# Shaping a minibinder against bacterial hemerythrin

The target was a bacterial hemerythrin, from a family of helical, iron-binding proteins. Its site combined a largely nonpolar helical surface, a neighbouring glycine-rich loop and a rim of polar and charged side chains.

Target sequence: MKPTDQLKKEHEAILLLLRVLDKVAARLEAGERVDATDLDRMLEFIRIFADRCHHGKEETFLFPALEEAGMPREGGPVGVMLQEHDQGRRYVEALSKAVAGYQADDPEAAASFAASARSYIQHLTQHIEKENHILFPMADRFLSDGKQKALLNAFDRIEEEVVGKGKHEEFHLLLDHLSEVYLK

Starting binder, 63 residues: MTNLEKLPLEKLERIARWTRREFYLYLAGKKSANARRFKKAFLEIFGVLMKEIRKKRRELGLS

Predicted starting complex, target first:
Amino acid sequence: MKPTDQLKKEHEAILLLLRVLDKVAARLEAGERVDATDLDRMLEFIRIFADRCHHGKEETFLFPALEEAGMPREGGPVGVMLQEHDQGRRYVEALSKAVAGYQADDPEAAASFAASARSYIQHLTQHIEKENHILFPMADRFLSDGKQKALLNAFDRIEEEVVGKGKHEEFHLLLDHLSEVYLK
Amino acid sequence: MTNLEKLPLEKLERIARWTRREFYLYLAGKKSANARRFKKAFLEIFGVLMKEIRKKRRELGLS
Repeated sequence: MKPTDQLKKEHEAILLLLRVLDKVAARLEAGERVDATDLDRMLEFIRIFADRCHHGKEETFLFPALEEAGMPREGGPVGVMLQEHDQGRRYVEALSKAVAGYQADDPEAAASFAASARSYIQHLTQHIEKENHILFPMADRFLSDGKQKALLNAFDRIEEEVVGKGKHEEFHLLLDHLSEVYLK
Repeated sequence: MTNLEKLPLEKLERIARWTRREFYLYLAGKKSANARRFKKAFLEIFGVLMKEIRKKRRELGLS
């Protein structure tokens, strides 16, 4: 397995969460109630699985490895991806504020949630497409087999430090629950 | 390469537009030996993408 294969598998989980987020936004726009616990747990998935772990693997290990191979950060794909990670974090903060407003019965919370969710979904979906179809194939061509093995070992350490086995199971069960409730 | 055959034409074309713009800016600013290596790899990957776009356009009766 290549380090980019692991990252692409994680993208599948993130994209599934984004499909749920889209359905939740549509329900809220329609005036339907949504379980606030589901909203909190989606935010937790985004912050821990998608950002601290997945983007952490990219920012701490993958992108520096590409820079060492000669792909420049400034004016190149790595810099664009880093800027998009930062913009994604700003959308997550807006989404978090909308969730807090929803829990406080703010009458504007449903509209704020839907707007923030739609921006985040569009941003992150396009970001993932660039990685899956352009950046990761470039990485596969440029990184030696030895470097790719070192990346997998580094990814395992981040997984253990940031997520851990219990949280992995929790997120798996969360995605199953959210799919059953919102995608059926 | 990824499962490009499974993507709809509009998504493939969106990916191509983003990639062409970002890589164009990259090429315009870089002339080192490493930039040439990355340019070659990009052109190979982009070529596969464009081949799939042309295939899907033919299947849909587009030019």

Every statement about binding here rests on a calculated assessment of a predicted structure, so neither structures nor outcomes were measured.

The binder's second helix ran past target Gln126, Glu129, Lys130 and Ile134, while its third covered target Pro137, Met138, Arg141 and Phe142. Both reached the target loop around Gly70 to Gly76. Each mutant was compared with the baseline, meaning the best design up to that point.

## The second helix and the nonpolar surface

E22D was predicted to be strongly helpful and entered the baseline. Like the glutamate before it, binder Asp22 touched target Val80 and formed a salt bridge with Lys130, close to the negative Glu84. Nearby, binder Thr19, Arg21 and Phe23 drew closer to target Lys130, while binder Arg14 lost its salt bridge to target Glu129. The shorter acid may have let the helix settle more snugly, although the contacts did not fully explain so large a gain.

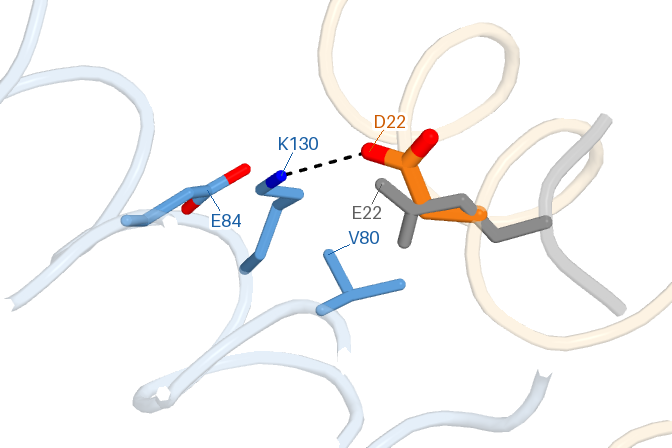
E22D is shown with the old side chain in gray, the new one in orange, and target Val80, Glu84 and Lys130 in blue. Each close-up shows one of several predicted models, with close polar atoms joined by dashes; the description keeps to bonds found in a majority of the models.

A mutant combining F23I, F38E and E44I was predicted to be very harmful. In the baseline, binder Phe23 nestled among target Pro77, Met81, Lys130, Ile134 and Leu135, binder Phe38 lay against target Met71, Met138 and Phe142, and binder Glu44 paired with target Arg141. The mutant could not be placed reliably. A charge in nonpolar surroundings was one plausible cause, but the three changes could not be separated.

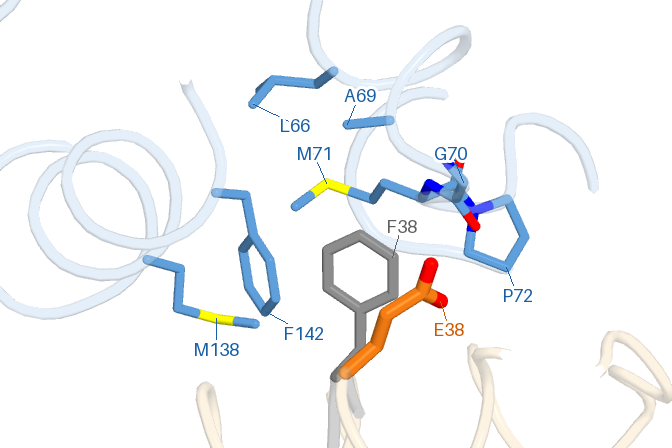
F38E, with the mutant laid onto the earlier design's pose, is shown near target Met71, Met138 and Phe142.

Together, M1Y, T19Y and R37I were also predicted to do severe harm, and gave no dependable bound structure. Binder Met1 had only grazed the target, whereas Thr19 had rested against target Lys130 and Ile134. Binder Arg37 had touched target Phe142 and hydrogen-bonded to the backbone of Ala69. Tyrosine may have been too large for position 19, and an isoleucine side chain could not supply that hydrogen bond.

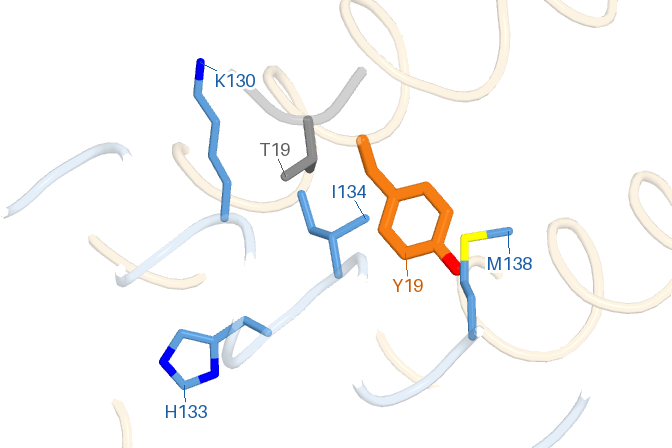
T19Y is shown beside target Lys130, His133, Ile134 and Met138.

For F38R alone, the prediction was strongly harmful. The binder's phenylalanine had lain between the target loop and target Met138 and Phe142, and with arginine there the binding arrangement became uncertain. This suggested that the patch accepted charge poorly, as expected where a side chain must shed water without finding an opposite charge.

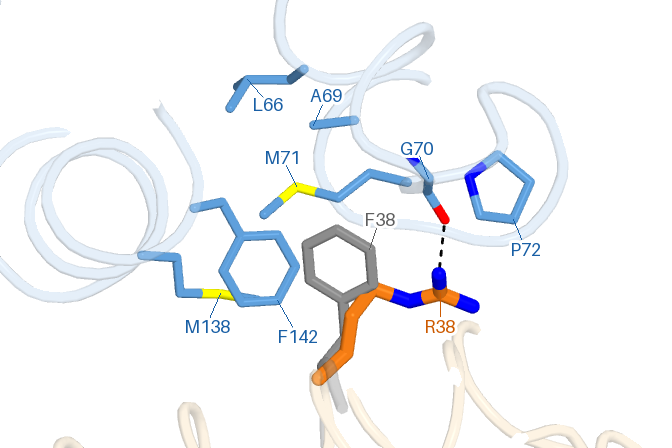
F38R is shown among target Ala69, Gly70, Met71, Met138 and Phe142.

F23M was predicted to be harmless but brought no gain, so the baseline kept Phe23. Binder Met23 still reached target Met81, Lys130 and Ile134, though no longer Pro77 or Leu135. Binder Leu7 and Thr19 also parted from target His133 and Lys130, respectively. A flexible nonpolar chain apparently covered enough of this hollow to stand in for the ring.

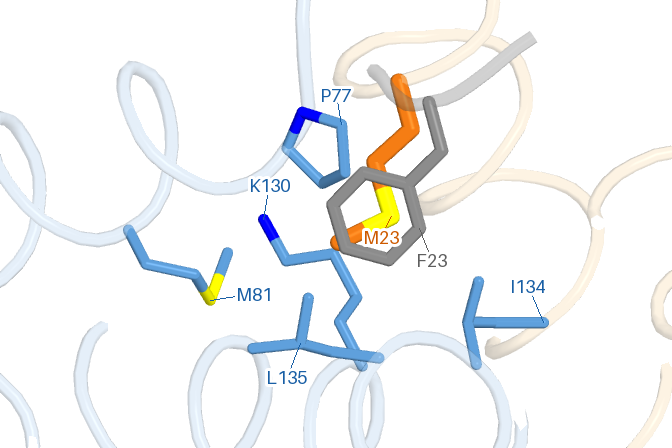
F23M is shown with target Pro77, Met81, Lys130, Ile134 and Leu135.

A28K came out neutral in the prediction and was not kept. Neither alanine nor lysine at this position on the binder's second helix made a lasting contact with the target, which probably explained why the added length and charge mattered so little.

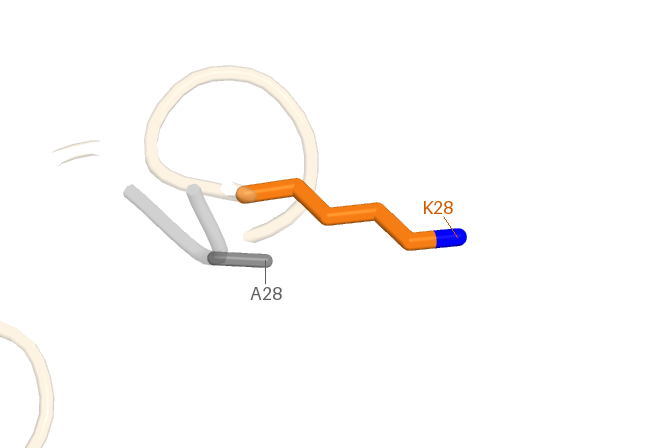
A28K is shown with no target residue close enough to be drawn.

The combination of L7G, A41V and F42R was predicted to be highly harmful. Binder Leu7 had leaned on target His133, binder Ala41 on target Phe142, and binder Phe42 on target Ile134 and Met138. No trustworthy complex emerged for comparison. Arginine facing two nonpolar residues was a reasonable suspect, though glycine could also have loosened the binder's loop.

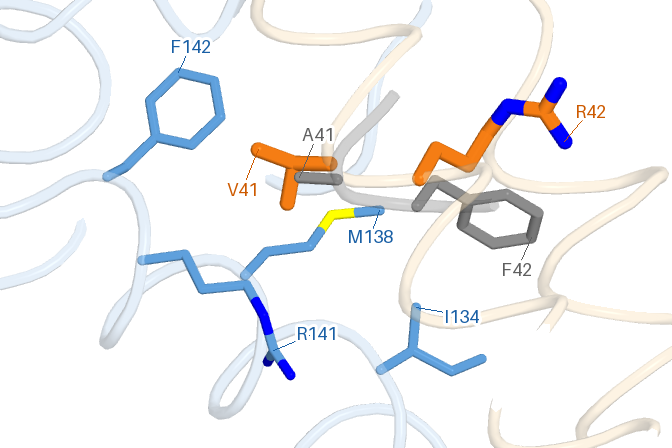
A41V and F42R are shown with target Ile134, Met138, Arg141 and Phe142.

D22R was predicted to be harmful by a wide margin. Binder Arg22 still touched target Val80, but the salt bridge to Lys130 disappeared and the binder shifted. Its Trp18 left target Gln126 and Glu129 for Met81 and Ile134. Pairing with target Lys130 therefore seemed to matter more than relieving the repulsion from Glu84.

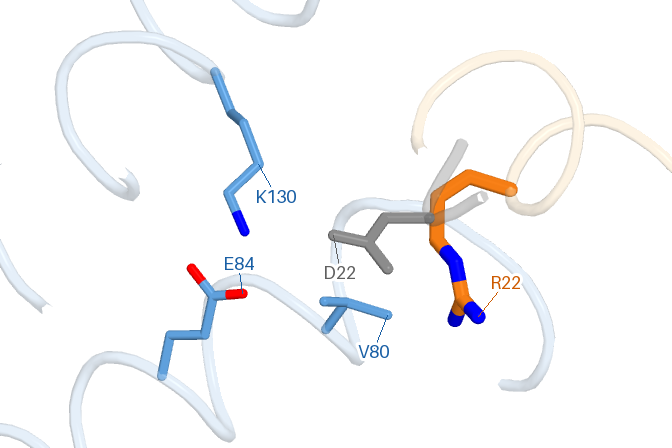
D22R is shown near target Val80, Glu84 and Lys130.

On its own, A41V was predicted to be very helpful, and it joined E22D in the baseline. Alanine had reached only target Phe142, whereas valine also met Met138 and Arg141, probably filling spare room with its branched side chain. Binder Met1, Phe23 and Phe38 gained contacts with target Pro137, Val80 and Pro72, respectively. The earlier triple containing A41V had thus concealed a useful change.

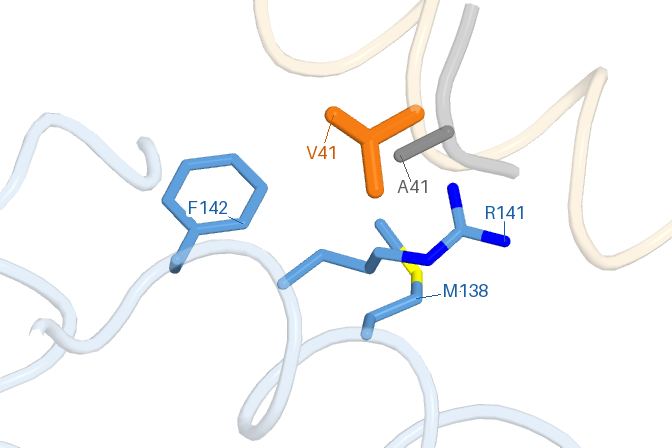
A41V is shown against target Met138, Arg141 and Phe142.

## The target loop and the polar rim

Y26P was computed to be harmless, without an advantage, and the baseline stood. Binder Pro26 touched target Gly75 just as tyrosine had, while binder Phe23 lost contact with target Val80. Proline often disrupts helices, but its place near the end of this one may have limited the cost.

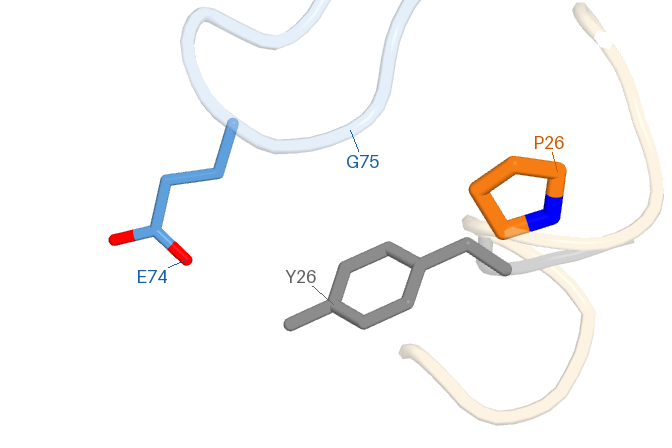
Y26P is shown next to target Glu74 and Gly75.

The mutant carrying K11E, L27V and I45Q was predicted to be severely harmful. At binder position 11, a salt bridge with target Glu129 gave way to two neighbouring negative charges. Binder Val27 only brushed target Pro72 and Gly75, where leucine had sat firmly. Binder Gln45 kept the contacts with target Ile134, Pro137 and Met138 but lost Arg141. Repulsion at the rim was a likely contributor, though it was not isolated.

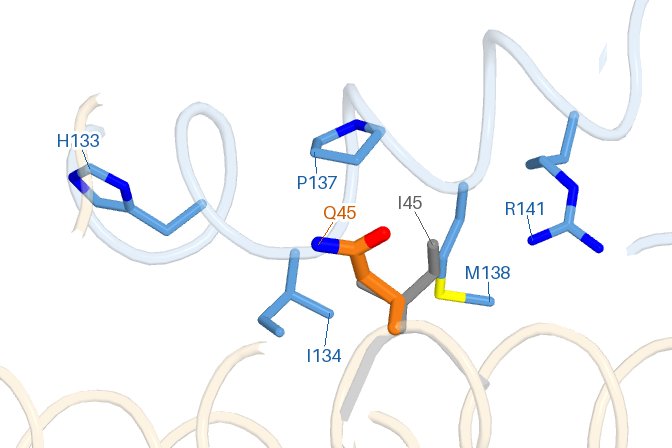
I45Q is shown with target Ile134, Pro137, Met138 and Arg141.

Great harm was likewise predicted for L27V, N34K and V41A together. Binder Val27 and Lys34 scarcely reached the target loop, where leucine and asparagine had rested, and binder Ala41 gave up target Met138. The hydrogen bond from binder Arg37 to target Ala69 was among the other losses. Undoing the favorable valine at position 41 could account for much of the decline.

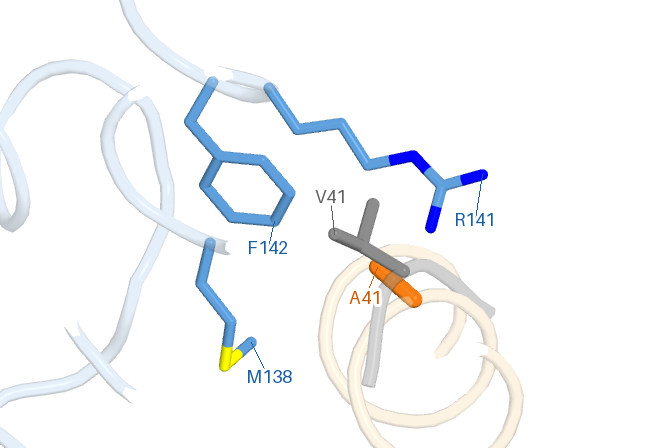
V41A is shown beside target Met138, Arg141 and Phe142.

K11Q, W18N and Y26P were jointly predicted to be helpful, and all three were carried into the baseline. Binder Gln11 replaced the salt bridge to target Glu129 with a hydrogen bond. Binder Asn18 hydrogen-bonded to target Gln126, where tryptophan had simply rested, and binder Pro26 stayed against target Gly75. Meanwhile, binder Arg14 met target Gln126 and regained its salt bridge to Glu129. Smaller polar groups may have suited this rim, but the credit belonged to the set.

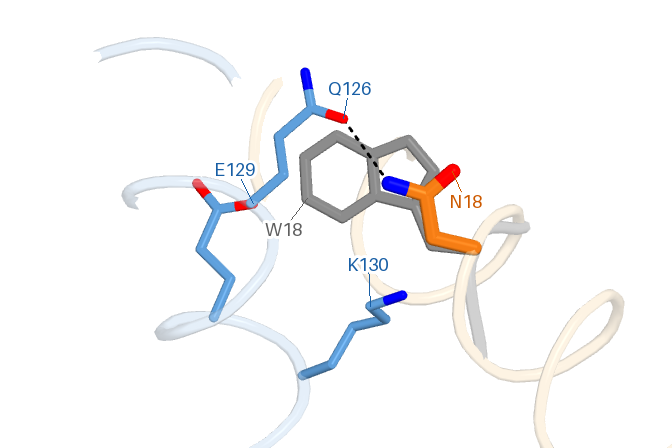
W18N is shown with target Gln126, Glu129 and Lys130.

T19V made no appreciable predicted difference and was left out. The binder's valine lay against target Lys130 and Ile134 as threonine had. Since the two side chains are similar in shape, the hydroxyl group appeared to contribute little.

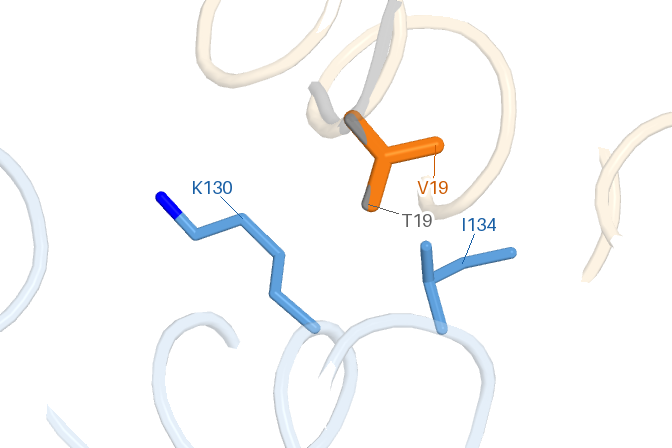
T19V is shown against target Lys130 and Ile134.

As a group, Q11A, L27V and K30R were predicted to be harmless, leaving the baseline unchanged. Binder Ala11 lost the hydrogen bond to target Glu129, and binder Val27 kept target Pro72 but not Gly75. Binder Arg30 hydrogen-bonded to the backbone of target Glu74, where lysine had found no regular partner. The gain may have offset the losses, or each may have been minor.

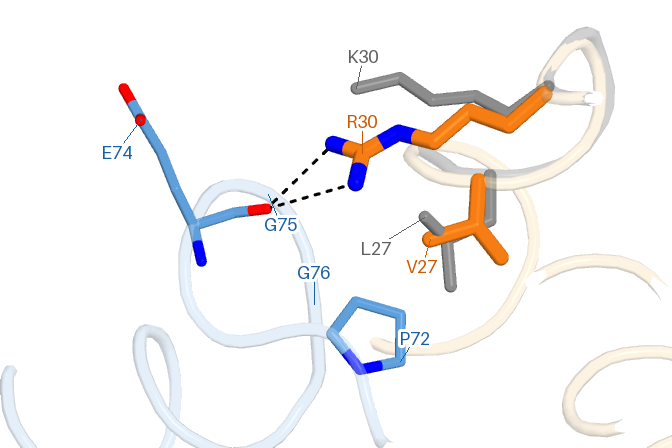
L27V and K30R are shown along target Pro72, Glu74, Gly75 and Gly76.

## The face of the third helix

The prediction for L27V, K40E and I45R was neutral, and none was retained. Binder Val27 only skimmed target Gly75, and binder position 40 remained out of steady contact. Compared with isoleucine, binder Arg45 kept target Ile134 and Pro137, lost Met138 and added a hydrogen bond to the backbone of His133. Its hydrocarbon stem may have preserved some packing while its tip found a polar partner.

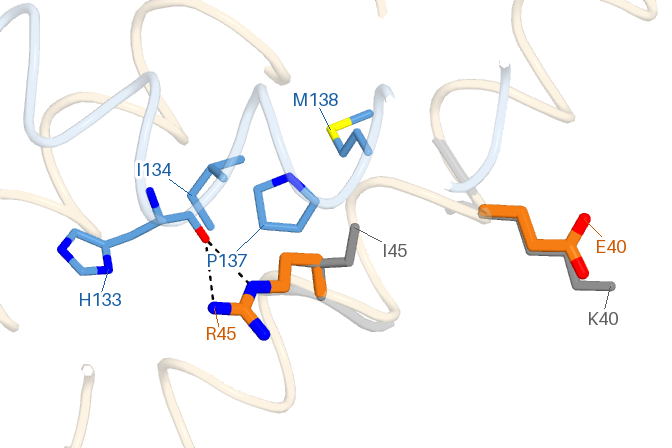
I45R and K40E are shown with target His133, Ile134, Pro137 and Met138.

F38A was predicted to be harmless, though no better than the baseline, which kept Phe38. The ring had contacted target Met71, Pro72, Pro77, Met138 and Phe142, a patch that alanine hardly reached. Binder Leu27 moved from target Gly75 to Pro77, and binder Lys30 met target Pro72 and Gly75, perhaps compensating. The earlier harm from arginine thus seemed more likely to reflect its charge than the missing ring, although the baselines differed.

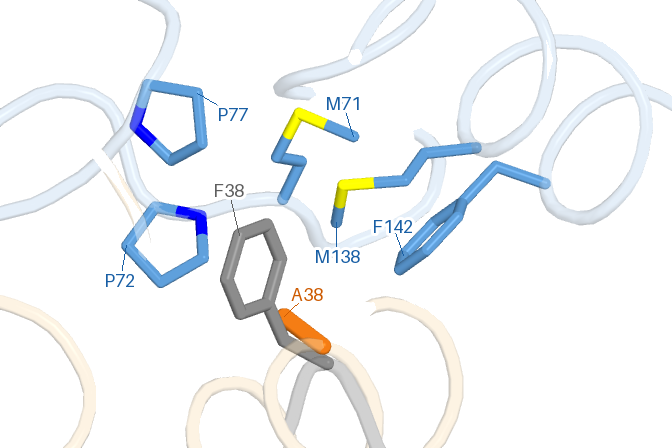
F38A is shown among target Met71, Pro72, Pro77, Met138 and Phe142.

With F38I, predicted binding again stayed about level, and the change was not adopted. Binder Ile38 held on to target Met71, Pro72 and Phe142 but lost Pro77 and Met138, and binder Leu27 came away from the target loop. Partial nonpolar coverage appeared to be sufficient here.

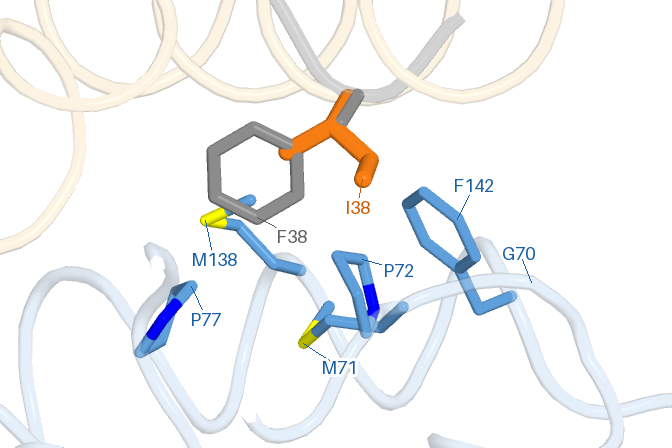
F38I is shown near target Met71, Pro72, Pro77, Met138 and Phe142.

## The interface as a whole

The best design overall carried K11Q, W18N, E22D, Y26P and A41V. Its predicted binding ranked far above that of the start, and its interface was modelled with confidence.

Final binder sequence: MTNLEKLPLEQLERIARNTRRDFYLPLAGKKSANARRFKKVFLEIFGVLMKEIRKKRRELGLS

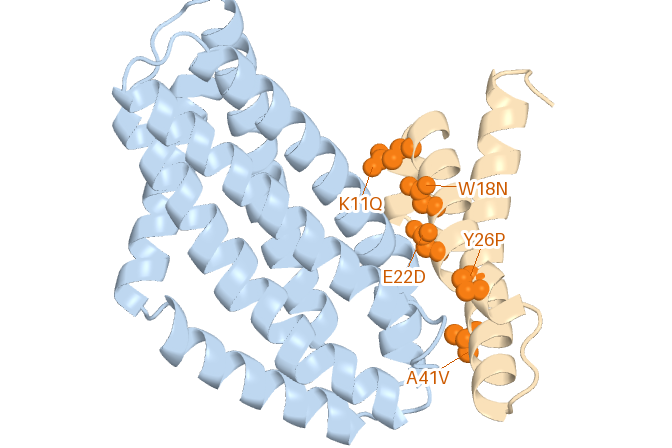
The whole final complex is shown with the target in pale blue, the binder in pale orange, and side chains that differ from the start as orange spheres.

The predictions most clearly favored two features in the binder: a short acid at position 22, paired with target Lys130, and valine at position 41, fitted against target Met138, Arg141 and Phe142. Around them, binder Phe23, Phe38, Phe42 and Ile45 covered the nonpolar surface, with some latitude. Methionine served at 23, smaller nonpolar residues at 38, and arginine at 45 within a combined mutant. Binder position 19 accepted compact threonine or valine. At the rim, the predictions favored binder Gln11 and Asn18, introduced together with Pro26, which joined Arg14 in offering polar partners to target Gln126 and Glu129.

The clearest changes to avoid were arginine at binder positions 22 and 38. With less certainty, because they appeared only in combinations, the predictions also disfavored glutamate at 11 or 38, a bulky ring at 19 and arginine at 42.